The target was a cytochrome c family protein from Acidithiobacillus.

Target sequence: MTTERSLAEAKGCFACHQVDSKVLGPAFAWVAYRYQRDPKAIATLKYAIEHGVSGVWGSMPMPAQSVTPVEAEELVSWVLAQKPVAPPKSD

Starting minibinder sequence: DPIIARLQREIRALRREIRRLEAPIIRLTDILNRLRADGVAPDDPIFVRYFREFLRVARPVVRLLYIVARKKREIWRRRGGGGPPPNFLNQ

Here is the predicted structure of the unmutated complex.
């Protein structure tokens, strides 16, 4: 278990996320898949963590998180390091 | 099968409860995002207080999602499901 995973646990990310399963929020593996070749991935995801995001992953929005900018960047790096897995097709 | 019918009724009741709880999650998300947009720091006590309230409301919803997934797995098993079960959280 990495230091970044421990930060994610301490900040409550796993209340709404899992690495490989959707809960309220997307699986982190799905996030890694979506952004795996995006040169703006770090900036986009850091902004989403710091300020919230809606509409990207469905109807349930993600609130701004209680994190500093350094913590946000550490969390983004950890999420993007997960093995990418495409989300299942809907119906 | 009367057991499958009971599980289906229980799933419908759980999904109604989850839907009732989504509105406060959405409201708390809007509050948190507006606090950040207004320049409130992520470690400010008012932000932390609302973030803790968001987690307090979100965790029971996640618990209900896991219960639904467990009941869907039991239905799948009783219908003669073979092989590894689907990930019912992803549905």
């Amino acid at each position: 278990m990495t230091t970044e995973r421990s930060l994610a646990e301490a900040k409550g990310c796993f209340a709404c996320h899992q690495v490989d399963s959707k809960v309220l929020g997307p699986a982190f593996a799905w996030v890694a898949y979506r952004y795996q070749r995006d040169p703006k991935a770090i900036a986009t995801l850091k902004y989403a963590i710091e300020h919230g995001v809606s509409g990207v992953w469905g109807s349930m929005p993600m609130p701004a998180q209680s994190v500093t900018p350094v913590e946000a960047e550490e969390l983004v790096s950890w999420v993007l390091a997960q093995k990418p897995v495409a989300p299942p097709k809907s119906d | 099968d009367p057991i499958i019918a009971r599980l289906q009724r229980e799933i419908r009741a759980l999904r109604r409860e989850i839907r009732r709880l989504e509105a406060p999650i959405i409201r708390l998300t809007d509050i948190l995002n507006r606090l950040r947009a207004d320049g409130v720091a992520p470690d400010d006590p008012i932000f932390v207080r609302y973030f803790r309230e968001f987690l307090r409301v979100a965790r029971p919803v996640v618990r209900l999602l896991y219960i639904v997934a467990r009941k869907k797995r039991e239905i799948w098993r009783r219908r003669g499901g073979g092989g590894p079960p689907p990930n019912f959280l992803n549905q």

All structures and binding outcomes described here were predicted by computation, and none was measured.

The first design applied I26V+R59M+N90D to the starting binder. Binder Ile26, in the first helix, had rested on target Pro61, and Arg59, in the second, had grazed target Ala15. Asn90, in the binder's tail, had hydrogen-bonded to the target's Lys22 backbone and lain against its Trp30. In the predictions, the combination seemed strongly unfavorable to binding, and the starting binder remained the current lead. The variant could not be placed reliably on the target, so no particular edit could be blamed.

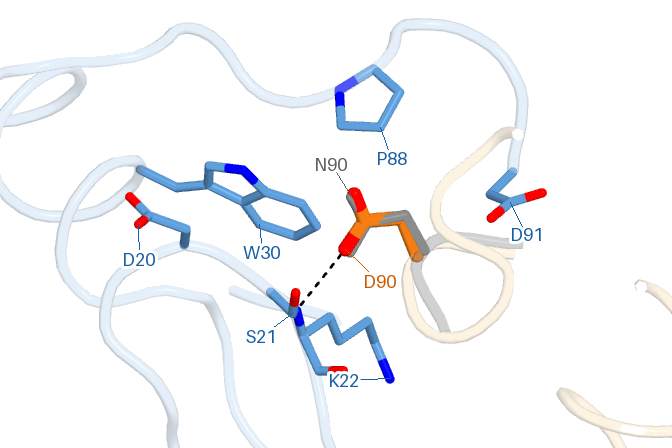
N90D is shown near target Lys22 and Trp30, with the old side chain gray, the new one orange and target residues blue. These views use one predicted model apiece and draw its polar contacts as dashes; the description keeps to bonds found in a majority of the models.

Y66W replaced a second-helix tyrosine that had hydrogen-bonded to target Gln18. The variant's affinity was estimated to be lower than that of the current lead, and it was set aside. Tryptophan only brushed Gln18, probably because its larger ring system could not present a polar group where the tyrosine had.

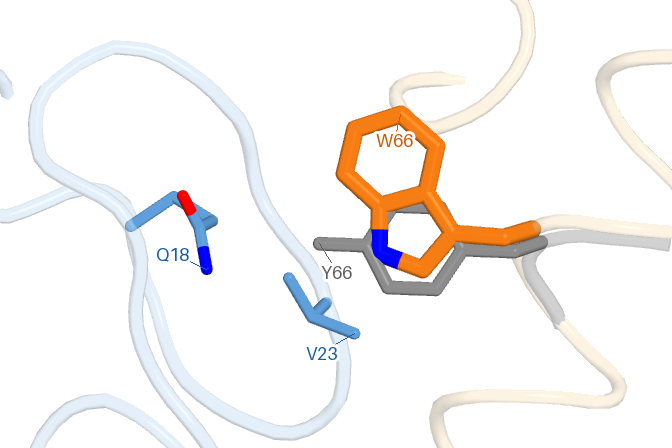
Y66W is shown beside target Gln18 and Val23.

P42F altered the loop between the binder's helices, where proline had contacted target Ser66 and Val67 and its backbone had hydrogen-bonded to Ser66. The edit was a predicted loser for binding and was dropped. Phenylalanine kept those interactions and also reached target Thr68, so the contacts did not explain the result. Proline's restriction of the backbone may have helped to shape the loop.

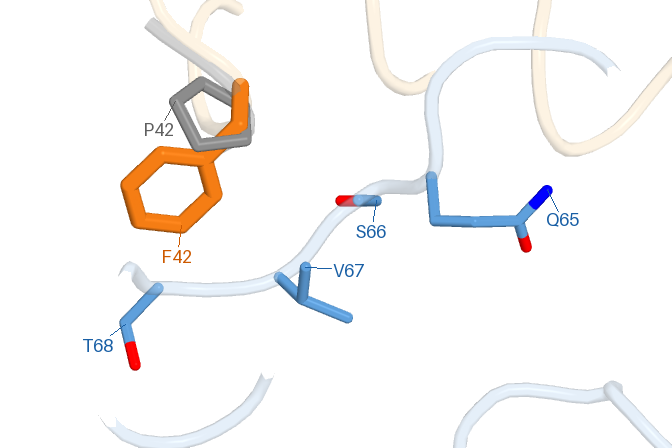
P42F is shown with target Ser66, Val67 and Thr68.

R36H changed a first-helix arginine that had hydrogen-bonded to the target's Glu50 backbone and leaned on its His51 and Ala64. The complex was expected to form about as readily as before, and the current lead stood. Histidine preserved these interactions, settled against Glu50 and added a hydrogen bond to His51. The new bond may have done little more than repay the cost of taking its partners out of water.

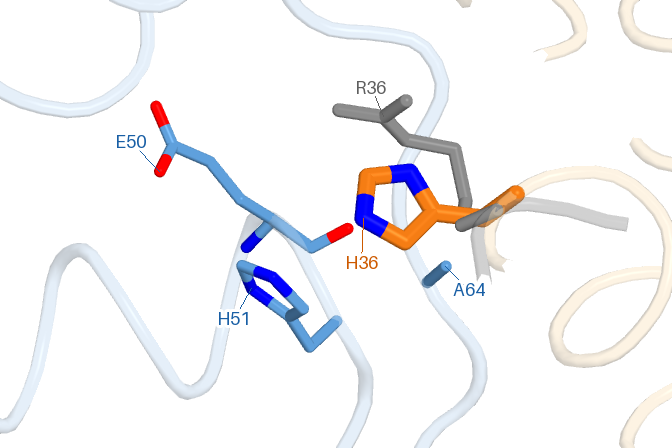
R36H is shown with target Glu50, His51 and Ala64.

R36K+L65I changed the same arginine along with second-helix Leu65, which had lain against target Val23 and Leu24. With these edits, the modelled binder appeared to bind more tightly, and it became the current lead. Lys36 lost the backbone hydrogen bond but contacted target Glu50, His51 and Ala64, while Ile65 kept leucine's partners. Elsewhere, binder Leu55 came against target Gly12. A subtly better fit was a plausible cause, although neither edit could be credited separately.

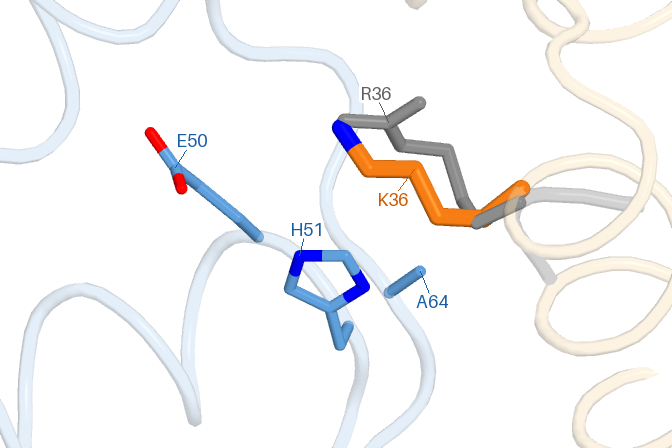
R36K is shown with target Glu50, His51 and Ala64.

In E22S+I26Q+V62I, the original first-helix Glu22 and Ile26 had touched target Met60 and Pro61 respectively, and second-helix Val62 had touched target Val23 and Leu24. The set weakened predicted binding and was not kept. Ser22 and Gln26 scarcely reached their partners, and Ile62 met target Ala15 and Val23. Binder Asn90 gained a hydrogen bond to the target's Asp20 backbone, but binder Phe54, Leu55 and Arg59 parted from target Cys16, Gly12 and Ala15. Poorer coverage of the nonpolar Met60 and Pro61 may have contributed.

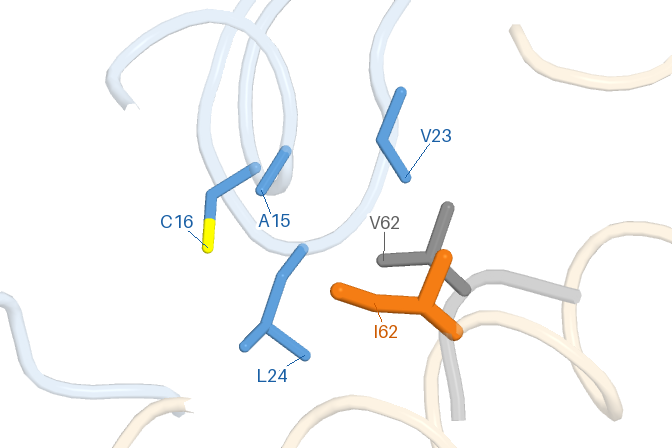
V62I is shown among target Ala15, Cys16, Val23 and Leu24.

I25R+F47S+L89I involved both helices and the tail. Binder Ile25 had contacted target Met60, Phe47 had covered target Ala64, Gln65 and Ser66, and Leu89 had touched target Ser21. Placed in the current lead, the edits were computed to be highly unfavorable to binding and were discarded. No dependable bound arrangement emerged. Introducing a charge beside methionine and removing an aromatic ring were both plausible costs, but their effects could not be separated.

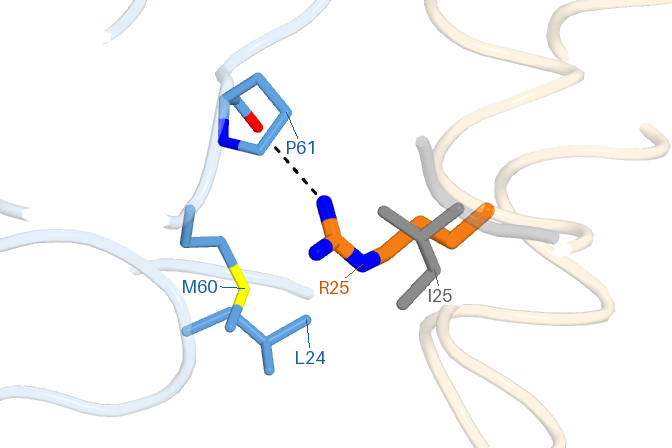
I25R is shown near target Leu24, Met60 and Pro61.

I25V+F47Y+V61I revisited Ile25, on target Met60, and Phe47, on target Ala64 to Ser66, and included second-helix Val61, which had skimmed target Leu24. Estimated affinity fell below that of the current lead, which was retained. Val25 still touched Met60 and Ile61 met Leu24 more fully. Tyr47 hydrogen-bonded to the Ala64 backbone but lay against only Ser66. Binder Asn90 again bonded to the target's Asp20 backbone, while Phe54, Leu55 and Arg59 lost the same contacts as with E22S+I26Q+V62I. Accommodating the tyrosine hydroxyl may have cost ring packing, though that edit was not isolated.

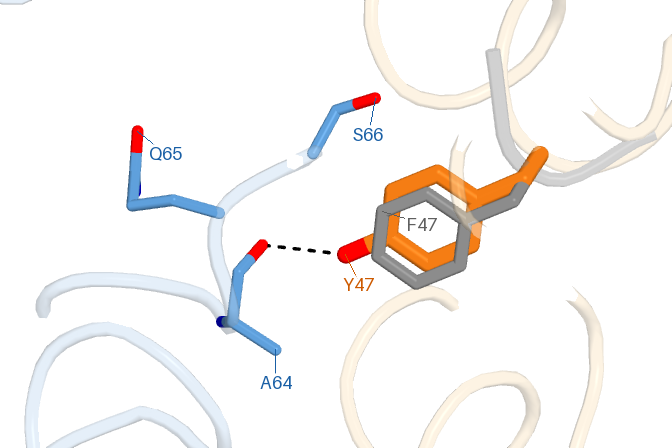
F47Y is shown against target Ala64, Gln65 and Ser66.

I25M+N90D replaced the isoleucine on target Met60 and the asparagine that had engaged the target's Lys22 backbone and Trp30. The pair came out a loser in predicted binding and was left behind. Met25 stayed on Met60, but Asp90 had no lasting target contact, and binder Phe54 left target Cys16. Aspartate lacks asparagine's side-chain hydrogen-bond donor, which could explain the release of that tail residue, although I25M may have shared the cost.

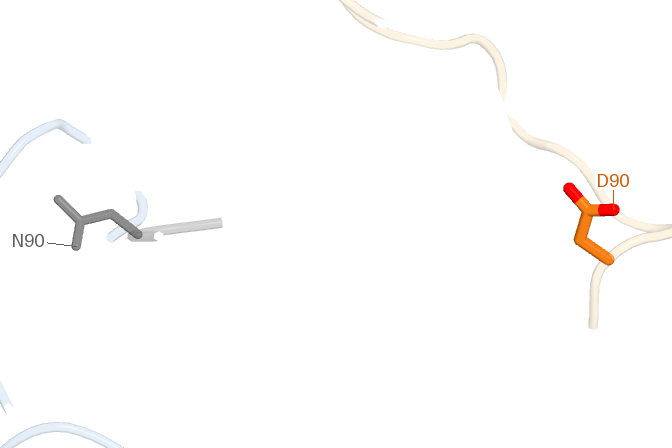
N90D is shown with the old binder laid onto the new pose and no target residue near enough to draw.

L55K put a charged side chain in place of the second-helix leucine touching target Gly12. The complex was predicted to form about as readily, and the edit was not adopted. Lys55 found no steady partner, and binder Phe54, Arg59 and Ile65 lost contact with target Cys16, Ala15 and Val23 respectively. Meanwhile, binder Val61 met target Leu24, and Asn90 bonded to the target's Asp20 backbone. Either these gains offset the losses, or the lost contacts mattered little.

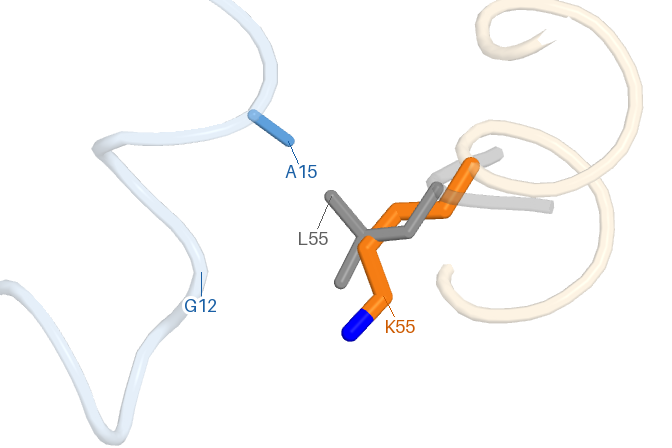
L55K is shown near target Gly12 and Ala15.

V62T exchanged a methyl group for a hydroxyl on the valine that had sat against target Val23 and Leu24. In the model, the binder appeared to hold the target more tightly, and this design became the current lead. Thr62 stayed on Val23 and hydrogen-bonded to the target's Ala15 backbone, while neighboring binder Val61 took up contact with Leu24. Threonine probably suited the site because it kept valine's compact, branched shape while satisfying a nearby backbone polar group.

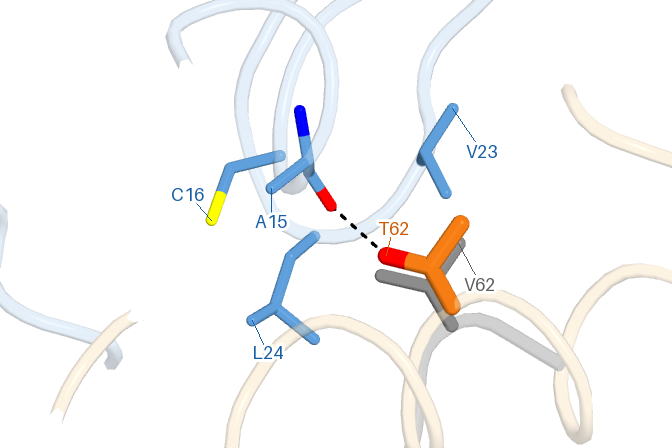
V62T is shown among target Ala15, Cys16, Val23 and Leu24.

D1S+R56A+Y66H changed N-terminal Asp1 and second-helix Arg56, neither in sustained contact with the target, together with the tyrosine bonded to target Gln18. The combination improved predicted binding and was carried forward as the current lead. Ser1 and Ala56 remained uninvolved in the interface, whereas His66 kept a hydrogen bond to Gln18 and also lay against target Val23. A compact polar ring may have fitted where tryptophan had not, but indirect effects of removing the charged side chains could not be excluded.

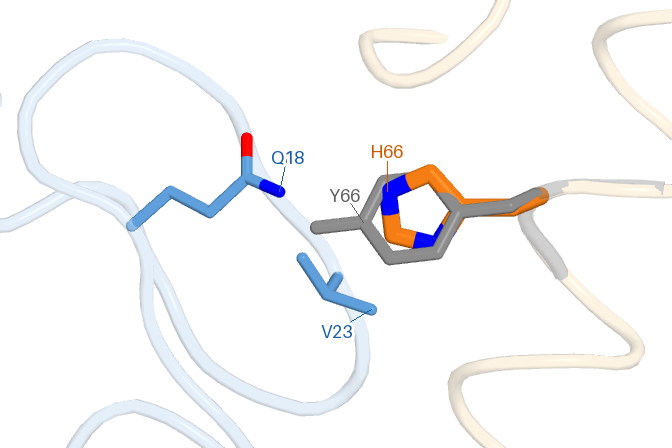
Y66H is shown beside target Gln18 and Val23.

F51W enlarged a second-helix ring that had rested on target Gln65 and Ser66. When modelled in the current lead, it seemed unfavorable to binding, and phenylalanine was kept. Tryptophan touched the same residues, so the contacts offered no explanation. Its extra bulk may have fitted this stretch of target loop less comfortably.

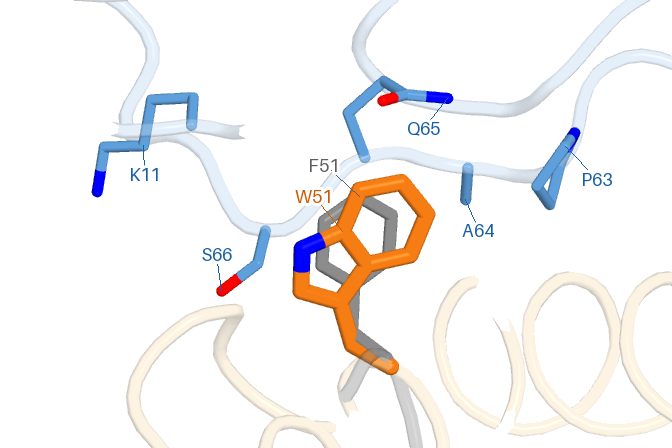
F51W is shown with target Lys11 and the loop from Pro63 to Ser66.

E22K+N33D+F51W combined that ring edit with changes in the first helix, where Glu22 had touched target Met60 and Asn33 had hydrogen-bonded to the target's Ala64 backbone. Affinity was estimated to be lower than the current lead's, and the design was set aside. Lys22 and Asp33 preserved the earlier interactions, and Trp51 additionally reached target Pro63. Given its result alone, F51W was a likely contributor.

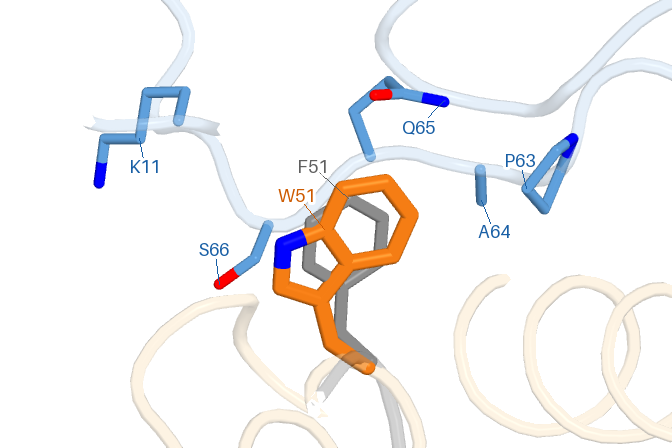
F51W, within E22K+N33D+F51W, is shown near target Pro63, Gln65 and Ser66.

E22K alone reversed the charge of the binder residue lying on target Met60. It was effectively neutral for predicted binding, and Glu22 stayed. Lysine maintained the contact, suggesting that methionine needed only the hydrocarbon portion of a long side chain, which glutamate and lysine offer and serine does not.

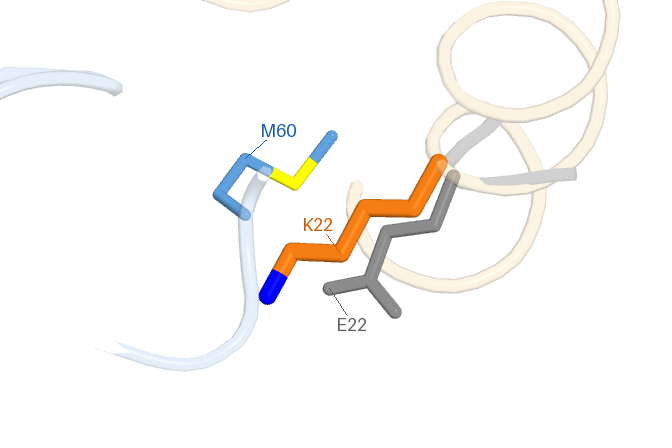
E22K is shown beside target Met60.

N33D+F51W replaced the asparagine bonded to the target's Ala64 backbone and the phenylalanine on its Gln65 and Ser66. The complex was expected to form less readily, so the current lead was unchanged. Both new residues kept their predecessors' partners, leaving no visible cause. Tryptophan again seemed the likely burden, and the separate effect of N33D remained unknown.

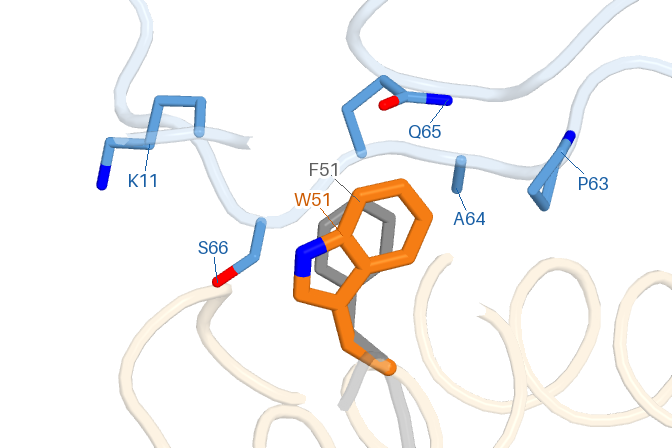
F51W, within N33D+F51W, is shown near target Gln65 and Ser66.

G82R replaced a glycine in the binder's tail that had made no persistent target contact. The modelled binder appeared to bind about as tightly, and the edit was not taken up. Arginine likewise found no partner, presumably remaining in solvent.

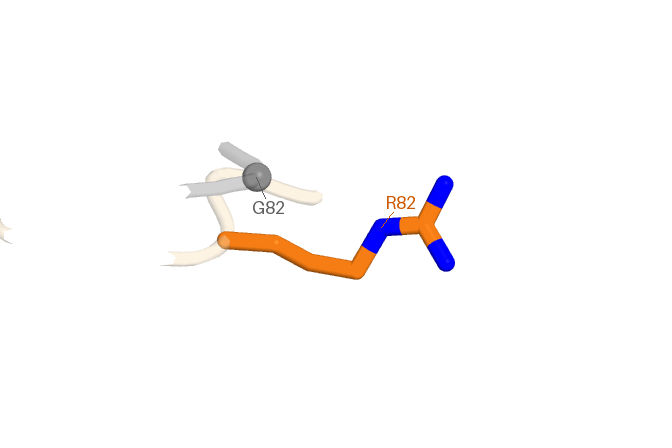
G82R is shown with no target residue close enough to draw.

The best design overall carried D1S+R36K+R56A+V62T+L65I+Y66H. It had a confidently modelled interface and was predicted to bind far better than the starting binder.

Final sequence: SPIIARLQREIRALRREIRRLEAPIIRLTDILNRLKADGVAPDDPIFVRYFREFLAVARPVTRLIHIVARKKREIWRRRGGGGPPPNFLNQ

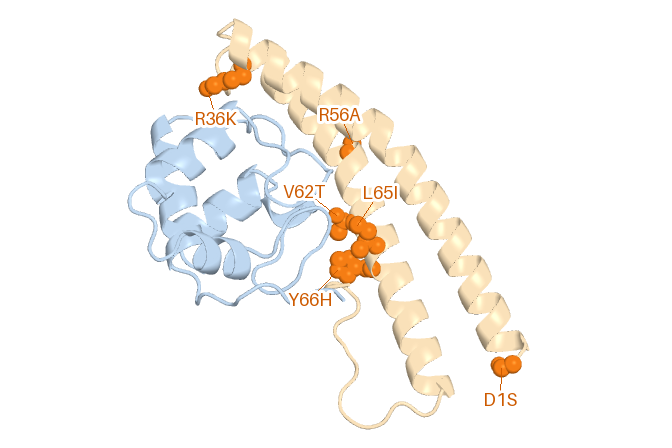
The whole final complex is shown with the target pale blue, the binder pale orange and side chains that differ from the start as orange spheres.

For this target, the predictions favored close, largely nonpolar coverage of its loop from Met60 to Val67. Binder Ile25, Ile26, Thr29 and Leu32 supplied it together with Pro42, Phe47, Phe51 and Phe54, while Asn33 bonded to the loop's backbone. Binder position 22 accepted a long side chain of either charge, and position 36 accommodated arginine, histidine or lysine, with lysine favored in company with Ile65. Around target Ala15, Gln18, Val23 and Leu24, the predictions favored compact side chains that could both pack and hydrogen-bond, most clearly Thr62 and, less certainly, His66. In the binder's tail, Asn87 and Leu89 met target Ser21, and an amide seemed preferable at position 90.

The predictions argued against tryptophan at binder positions 51 and 66 and phenylalanine at 42. More tentatively, because those edits came in groups, they discouraged aspartate at 90, polar replacements at 25 and 26, and replacement of Phe47. They favored polar groups that fitted within the existing packing over side chains that merely added bulk.